Target: a phage tail terminator family protein from Aeromonas, possibly a single domain of it: MLEAAIIKIIKTSLNIDAYLGMVPEKAKRPALAMLTLNTTCRGSIERTETQRRDVIITFKVHANSTMEAKQIQAKLTRLFGDNFFDQDGIDYRYEMITTVVGANDTFAGTDYTASVDVHFNITETPLQ

Starting nanobody, numbered sequentially along the chain: EVQLVESGGGLVQAGGSLRLSCVASGITISNAIMAWYRQPPGNERDWVATIIDENTTYADSVKGRFTVSRDNAKNTLYLQMNSLEPEDTATYYCWDLNRNIWGQGTLVTVSS

Computed backbone of the complex, before any changes:
Amino acid sequence: MLEAAIIKIIKTSLNIDAYLGMVPEKAKRPALAMLTLNTTCRGSIERTETQRRDVIITFKVHANSTMEAKQIQAKLTRLFGDNFFDQDGIDYRYEMITTVVGANDTFAGTDYTASVDVHFNITETPLQ
Amino acid sequence: EVQLVESGGGLVQAGGSLRLSCVASGITISNAIMAWYRQPPGNERDWVATIIDENTTYADSVKGRFTVSRDNAKNTLYLQMNSLEPEDTATYYCWDLNRNIWGQGTLVTVSS
């Protein structure tokens, strides 16, 4: 699963747990919520079973302070800003080209929240 | 030919120190996300430490005892391991996260 590969990249790179959709109430902070905003399939090459996808994911930072949230936002921007990752999932190899396409701060009296929007240009190749 | 080759493993007494090296050839690792993993006997690979640019992060079990560094001139990643415990016994692997390239591993055995 693509999201599992991305979670592994984040955990290995930043030692931060990431969760699909929402951070569980009892989860250790800091943590990330991952929200998929857009998915498109491109270049359906049925004979090779390789598929290309463009995915936009928002990473919402749940931190213990505003400063920590901004530090993690900066780390995500450096991690995914114009970068490349080749990762094995269970059933697929994922080749990812990443670009940061937006970053926002949310400080209006809620959890210390910052977000980073990342475009993933993905090539999925079956491992079998 | 692209390779990562670990070295520096061996047998060491508890409380001792070792420095592991990972030499890269066929690629330049200066701008790569590089990590150390370890696989204890009969277990899965566990994350140990990561270096991105000049920033380092560590698993809780090794913080304060292990230090990751790299020498860009030598294209080499290091893991300095101090205050070794028997629980640190494992095969240690270096990994280029960007390219998904693993070394062959080097065995560290820590005796009581």
């Amino acid at each position: 699963m693509l999201e599992a590969a991305i979670i592994k990249i984040i955990k290995t790179s930043l030692n931060i747990d990431a969760y699909l959709g929402m951070v569980p109430e009892k989860a250790k902070r800091p943590a990330l919520a991952m929200l998929t905003l857009n998915t498109t399939c491109r270049g359906s090459i049925e004979r090779t079973e390789t598929q290309r996808r463009d995915v936009i994911i928002t990473f919402k930072v749940h931190a213990n302070s505003t400063m920590e949230a901004k530090q993690i936002q900066a780390k995500l921007t450096r991690l995914f800003g114009d970068n490349f990752f080749d990762q094995d999932g269970i059933d697929y190899r994922y080749e990812m080209i990443t670009t940061v396409v937006g970053a926002n701060d949310t400080f209006a009296g809620t959890d210390y929240t910052a977000s980073v929007d990342v475009h993933f240009n993905i090539t999925e190749t079956p491992l079998q | 030919e692209v390779q990562l080759v670990e070295s520096g493993g061996g047998l060491v007494q508890a409380g001792g120190s070792l420095r592991l090296s990972c030499v890269a050839s066929g690629i330049t690792i200066s701008n790569a996300i590089m990590a150390w993993y370890r696989q204890p006997p009969g277990n899965e690979r566990d994350w140990v430490a990561t270096i991105i640019d000049e920033n380092t992060t560590y698993a809780d079990s090794v913080k304060g005892r292990f230090t990751v560094s790299r020498d860009n001139a030598k294209n080499t990643l290091y893991l300095q391991m101090n205050s070794l415990e028997p629980e640190d016994t494992a095969t240690y692997y270096c990994w280029d996260l960007n390219r998904n390239i693993w070394g062959q591993g080097t065995l560290v055995t820590v005796s009581s």

Every structure and binding outcome here was predicted by computation, not measured.

## Round 1

Against the target, N100K made for a far worse predicted binder than the starting design, the first reference. N100, in the binder's CDR3, had rested on the target's D86 and hydrogen-bonded to its D88. Lysine might seem suited to these acidic neighbors, but no reliable complex emerged, perhaps because the hydrogen bond needed a shorter side chain.

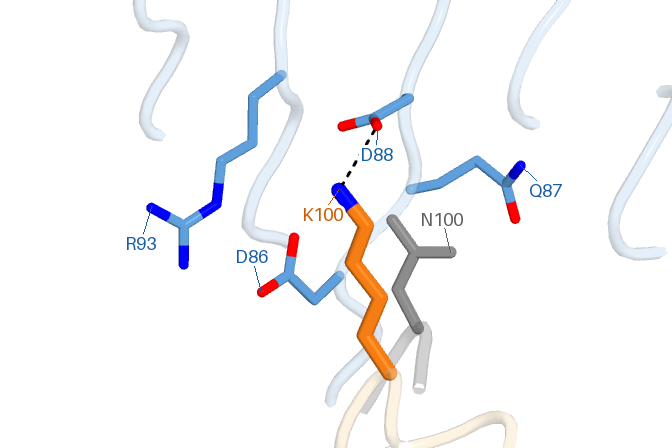
N100K near target D86, Q87, D88 and R93, with the old side chain gray, the new one orange and target residues blue. The close-ups each come from a single predicted structure, whose polar contacts are dashed; some don't hold up in repeat predictions, and the text doesn't count them.

## Round 2

The D53E/N98D mutant was classed as sharply reducing predicted affinity. In CDR2, D53 had formed a salt bridge with the target's R78. In CDR3, N98 had hydrogen-bonded to target N83 and the backbones of F84 and D86. The variant could not be placed with confidence. Glutamate lengthened one side chain and aspartate removed a hydrogen-bond donor from the other; either could have been responsible.

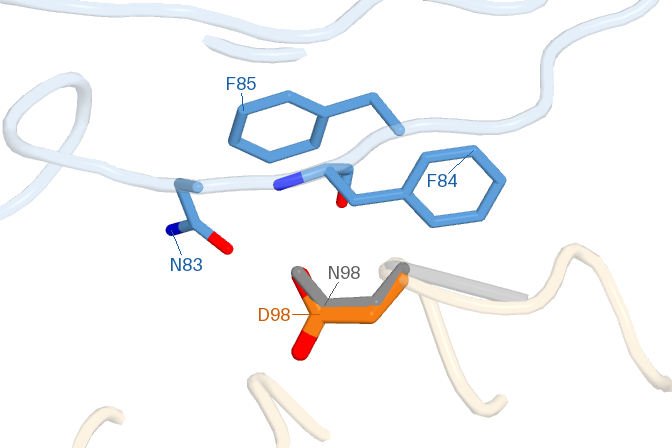
N98D, overlaid on the earlier pose, with target N83, F84 and F85.

## Round 3

I33R and L97I in the binder greatly weakened predicted binding. I33, in CDR1, had packed against the target's F85. L97, in CDR3, had touched target I9 and T12, with its backbone bonded to Q87. No dependable pose remained. A charge beside the target's phenylalanine was a plausible cause, though the mutations were not separated.

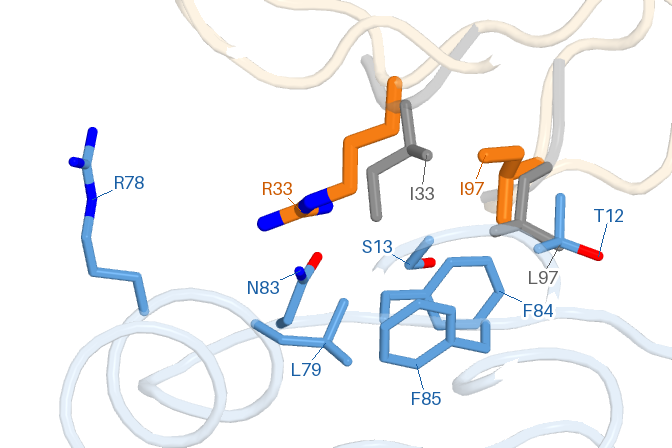
L97I and I33R, overlaid on the earlier pose, with target T12, S13, L79 and F85.

## Round 4

Predicted affinity for the N55S/L97I variant went down. Position 55, in CDR2, only grazed the target's R78 before and after. I97 kept the backbone bond to target Q87 and the packing on T12, but traded I9 for F85. Binder Y37 and T50 also lost interactions with target T12, and binder W95 with target K8. Isoleucine's branching near the backbone may have disturbed the fit, although N55S could have contributed.

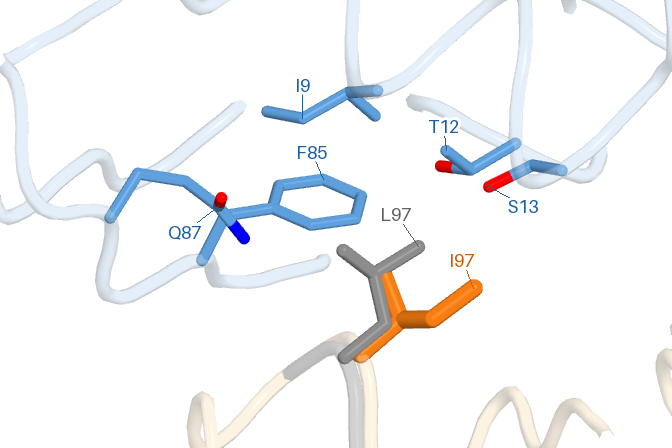
L97I with target I9, T12, F85 and Q87.

## Round 5

L97F made for a much poorer binder in the prediction. Leucine had fitted against I9 and T12 on the target's helix, whereas phenylalanine left the binding position uncertain. A rigid ring was probably too bulky there.

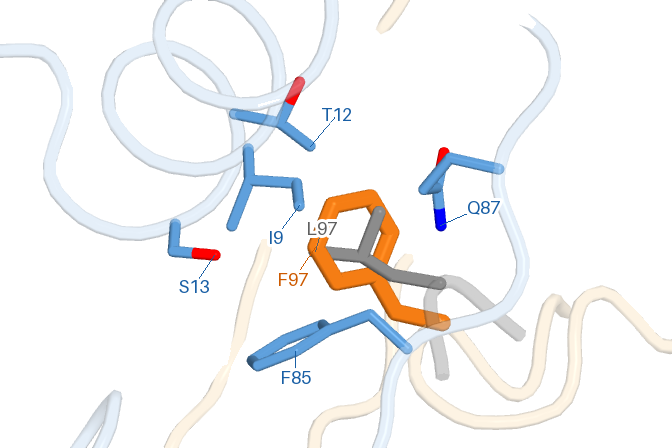
L97F with target I9, T12, F85 and Q87.

## Round 6

The I33S mutant was classified as strongly lowering computed affinity. With serine replacing the isoleucine that had leaned on the target's F85, no convincing complex formed. The small, polar side chain presumably offered too little hydrophobic surface.

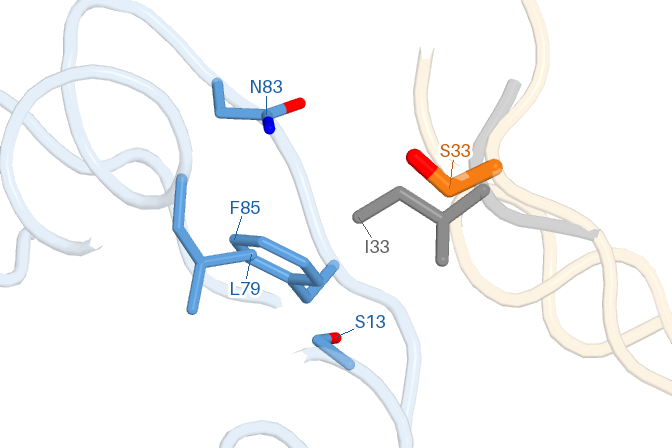
I33S, overlaid on the earlier pose, with target S13, L79, N83 and F85.

## Round 7

I33L and T57S in the binder severely weakened modelled binding. I33 had packed on the target's F85, while T57, in CDR2, had only brushed target T12, S13 and L14. Both mutations were conservative, yet the pose became unreliable. Each removed a beta branch, so shape may have mattered, but the contacts did not single out either. The starting design remained the reference.

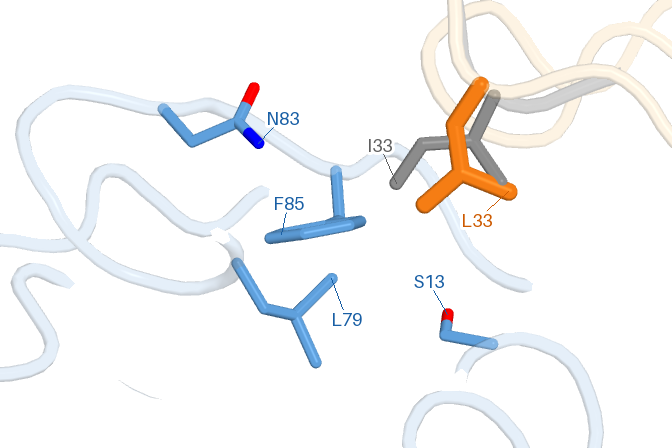
I33L with target S13, L79, N83 and F85.

## Round 8

Predicted affinity for the I52L variant went up. In CDR2, I52 had packed on the target's S13, whereas L52 made no consistent target contact. Binder W95 also lost its packing on target K8. The contacts did not explain the gain. I52L was carried forward in the new reference.

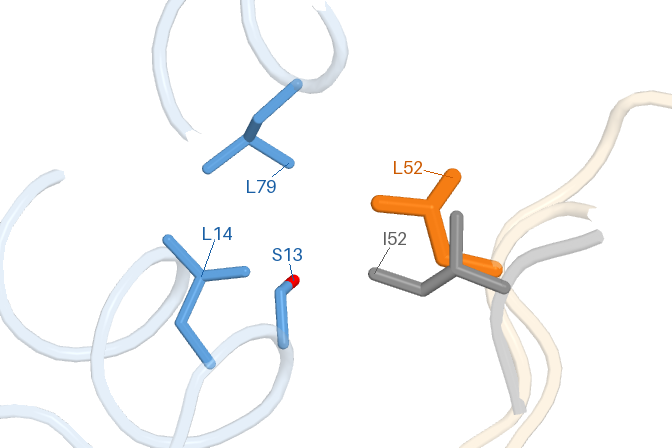
I52L with target S13, L14 and L79.

## Round 9

Against the target, W95N with L97R made for a better predicted binder. In CDR3, W95 had only skimmed target K8, T12 and Q87, and N95 made no lasting contact. L97 had packed on target I9, T12 and F85, with a backbone bond to Q87; R97 instead hydrogen-bonded to T12 and Q87.

Binder W47, in the framework, gained packing on target T12 and a bond to its backbone, and binder T50 gained packing on target S13. Losing the bulky tryptophan may have let the helix settle while flexible arginine reached polar partners, but neither mutation was tested alone. Both entered the reference.

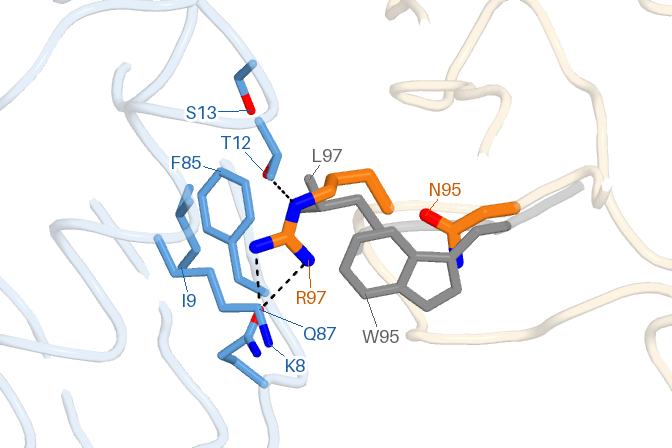
L97R and W95N with target K8, I9, T12, F85 and Q87.

## Round 10

The I33V mutant was classed as roughly neutral for predicted affinity. Isoleucine's packing on the target's F85 gave way to light contact with target S13, L79, N83 and F85. Valine is also hydrophobic and beta-branched, which may explain why it was tolerated where serine had not been. The reference kept I33.

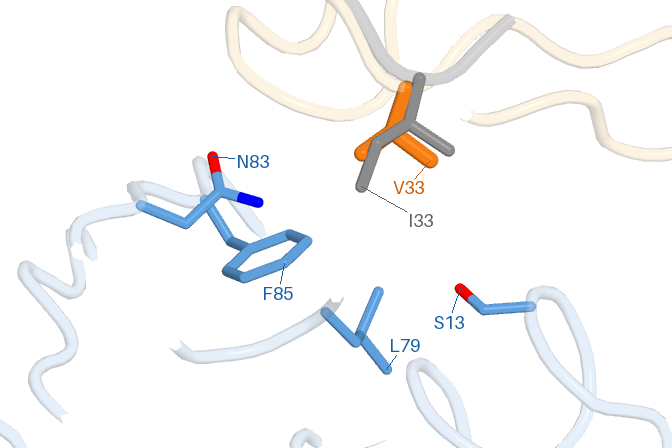
I33V with target S13, L79, N83 and F85.

## Round 11

T57G and R99E in the binder weakened predicted binding drastically. By now T57 hydrogen-bonded to the backbone of target S13 and packed on S13, L14 and N15. R99, in CDR3, lay against the target's F84. The variant had no trustworthy pose. Glycine removed a well-used side chain, and glutamate put negative charge near the target's acidic strand; either could have hurt.

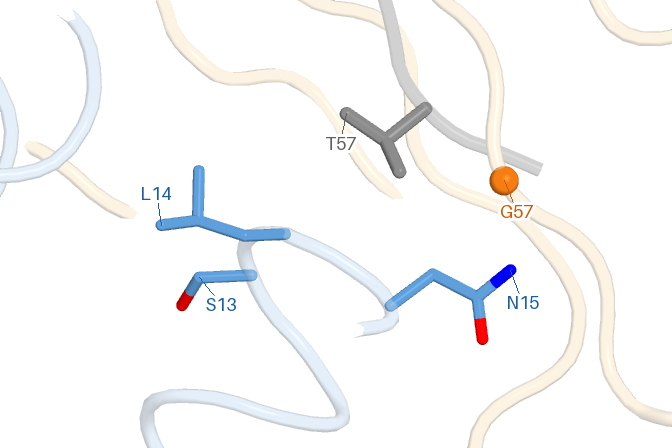
T57G with target S13, L14 and N15.

## Round 12

Predicted affinity for the T50I/N100P variant fell steeply. T50, in CDR2, had bonded to the backbone of target T12 and packed on S13, while N100 had engaged target D86 and D88. No confident placement was found. Neither new side chain could hydrogen-bond, and proline also constrains the backbone, but their separate effects were unknown.

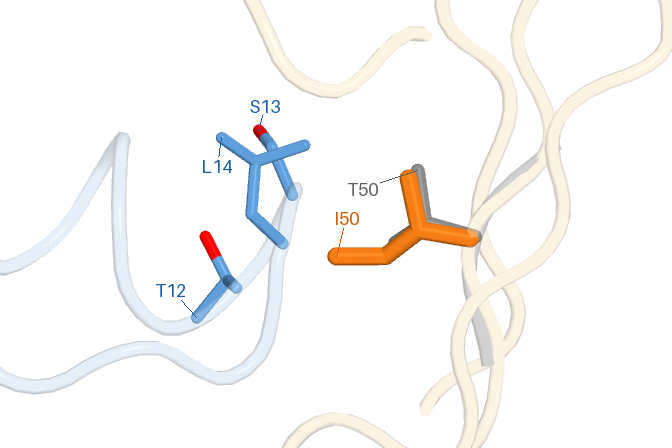
T50I, overlaid on the earlier pose, with target T12, S13 and L14.

## Round 13

R99Q made for a worse binder in the model. Arginine had packed on the target's F84, whereas glutamine only grazed F84 and D86. Binder N98 also lost its packing on target F84, and binder N100 its bond to target D88. Arginine's length and charge probably helped hold CDR3 along this aromatic and acidic strand.

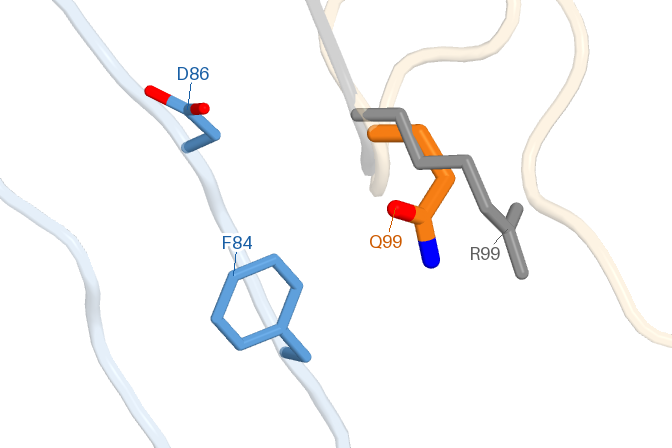
R99Q with target F84 and D86.

## Round 14

The I33V/R97K mutant was classified as enhancing predicted affinity. V33 again exchanged packing on the target's F85 for glancing contacts. R97 had hydrogen-bonded to target T12 and Q87; K97 kept a bond to T12, added packing on it, and bonded to Q87 through its own backbone.

Since I33V alone had been about neutral on the same reference, the gain pointed to R97K. Slimmer lysine may have lain more closely against the helix while keeping a polar tip. Both mutations were carried forward.

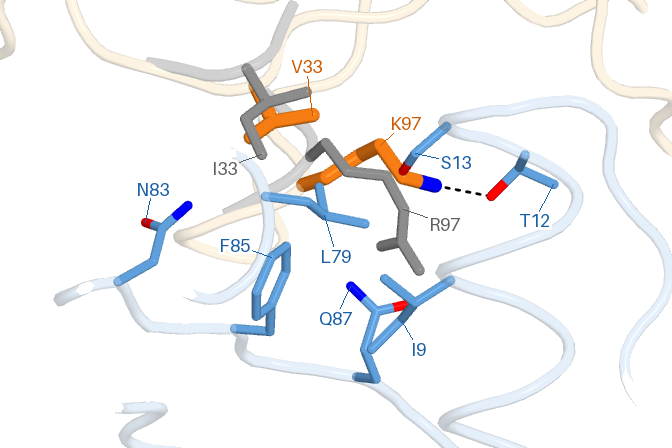
R97K and I33V with target T12, S13, L79, F85 and Q87.

## Round 15

D53W and N98F in the binder greatly weakened computed binding. W53 replaced the salt bridge to target R78 with packing on L14, K75, R78 and L79. F98 kept the backbone bond to target D86 but lost the bonds to N83 and F84, packing instead on I9, T12, F85 and Q87.

The binder shifted. Its N31, V33 and L52 gained contacts, but its W47 lost hold of target T12 and N15. The added hydrophobic packing apparently could not replace the specific polar interactions.

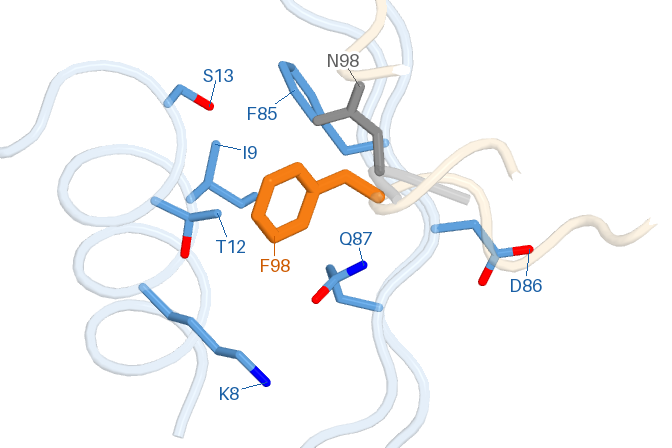
N98F, with the old binder overlaid on the new pose, near target I9, T12, F85, D86 and Q87.

## Round 16

Predicted affinity for the D53F/R99G variant dropped sharply. The mutations removed the side chains that had paired with the target's R78 and packed on its F84, and no credible pose was obtained. Either loss could have mattered. The reference stayed unchanged.

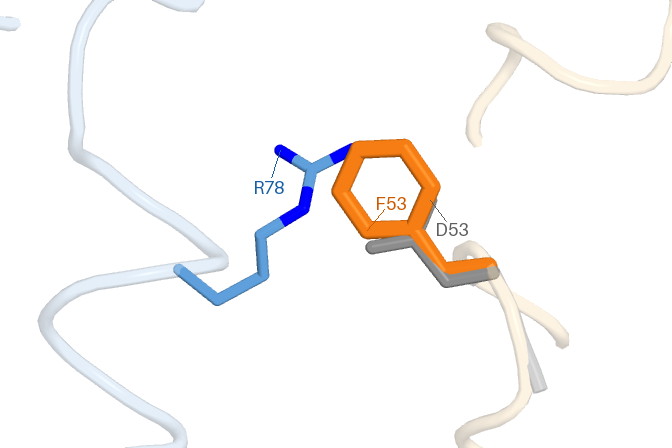
D53F, overlaid on the earlier pose, with target R78.

## Final design

The best design came from round 14 and carried I33V, I52L, W95N and L97K. It was predicted to bind far better than the start, with a confidently modelled interface.

Final sequence: EVQLVESGGGLVQAGGSLRLSCVASGITISNAVMAWYRQPPGNERDWVATILDENTTYADSVKGRFTVSRDNAKNTLYLQMNSLEPEDTATYYCNDKNRNIWGQGTLVTVSS

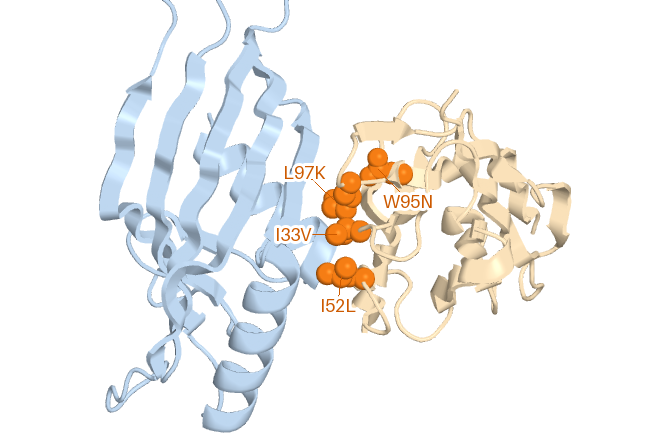
The final complex, with the target pale blue, the binder pale orange and side chains differing from the start as orange spheres.

## What the predictions favored

Along the target's T12 to N15 stretch, the predictions favored hydrogen bonds combined with close packing. Binder W47, T50 and T57 bonded to the target backbone, while binder Y58 and D60 bonded to target N15. Binder position 97 did best with a long, flexible, polar-tipped side chain, especially lysine, alongside a small asparagine at 95.

Along the target's N83 to D88 strand, the preferred binder residues were N98 and N100 for hydrogen bonding and R99 for packing on target F84. At the target's R78 and L79, binder D53 supplied a salt bridge and L52 hydrophobic packing in the final model. Binder position 33 suited a beta-branched hydrophobic residue, isoleucine or valine.

The single mutations argued against serine at binder position 33, phenylalanine at 97, glutamine at 99 and lysine at 100. Every variant altering binder T50, D53, T57 or N98 was also predicted to bind far worse, though always with a second mutation present, so the case for preserving each was less direct.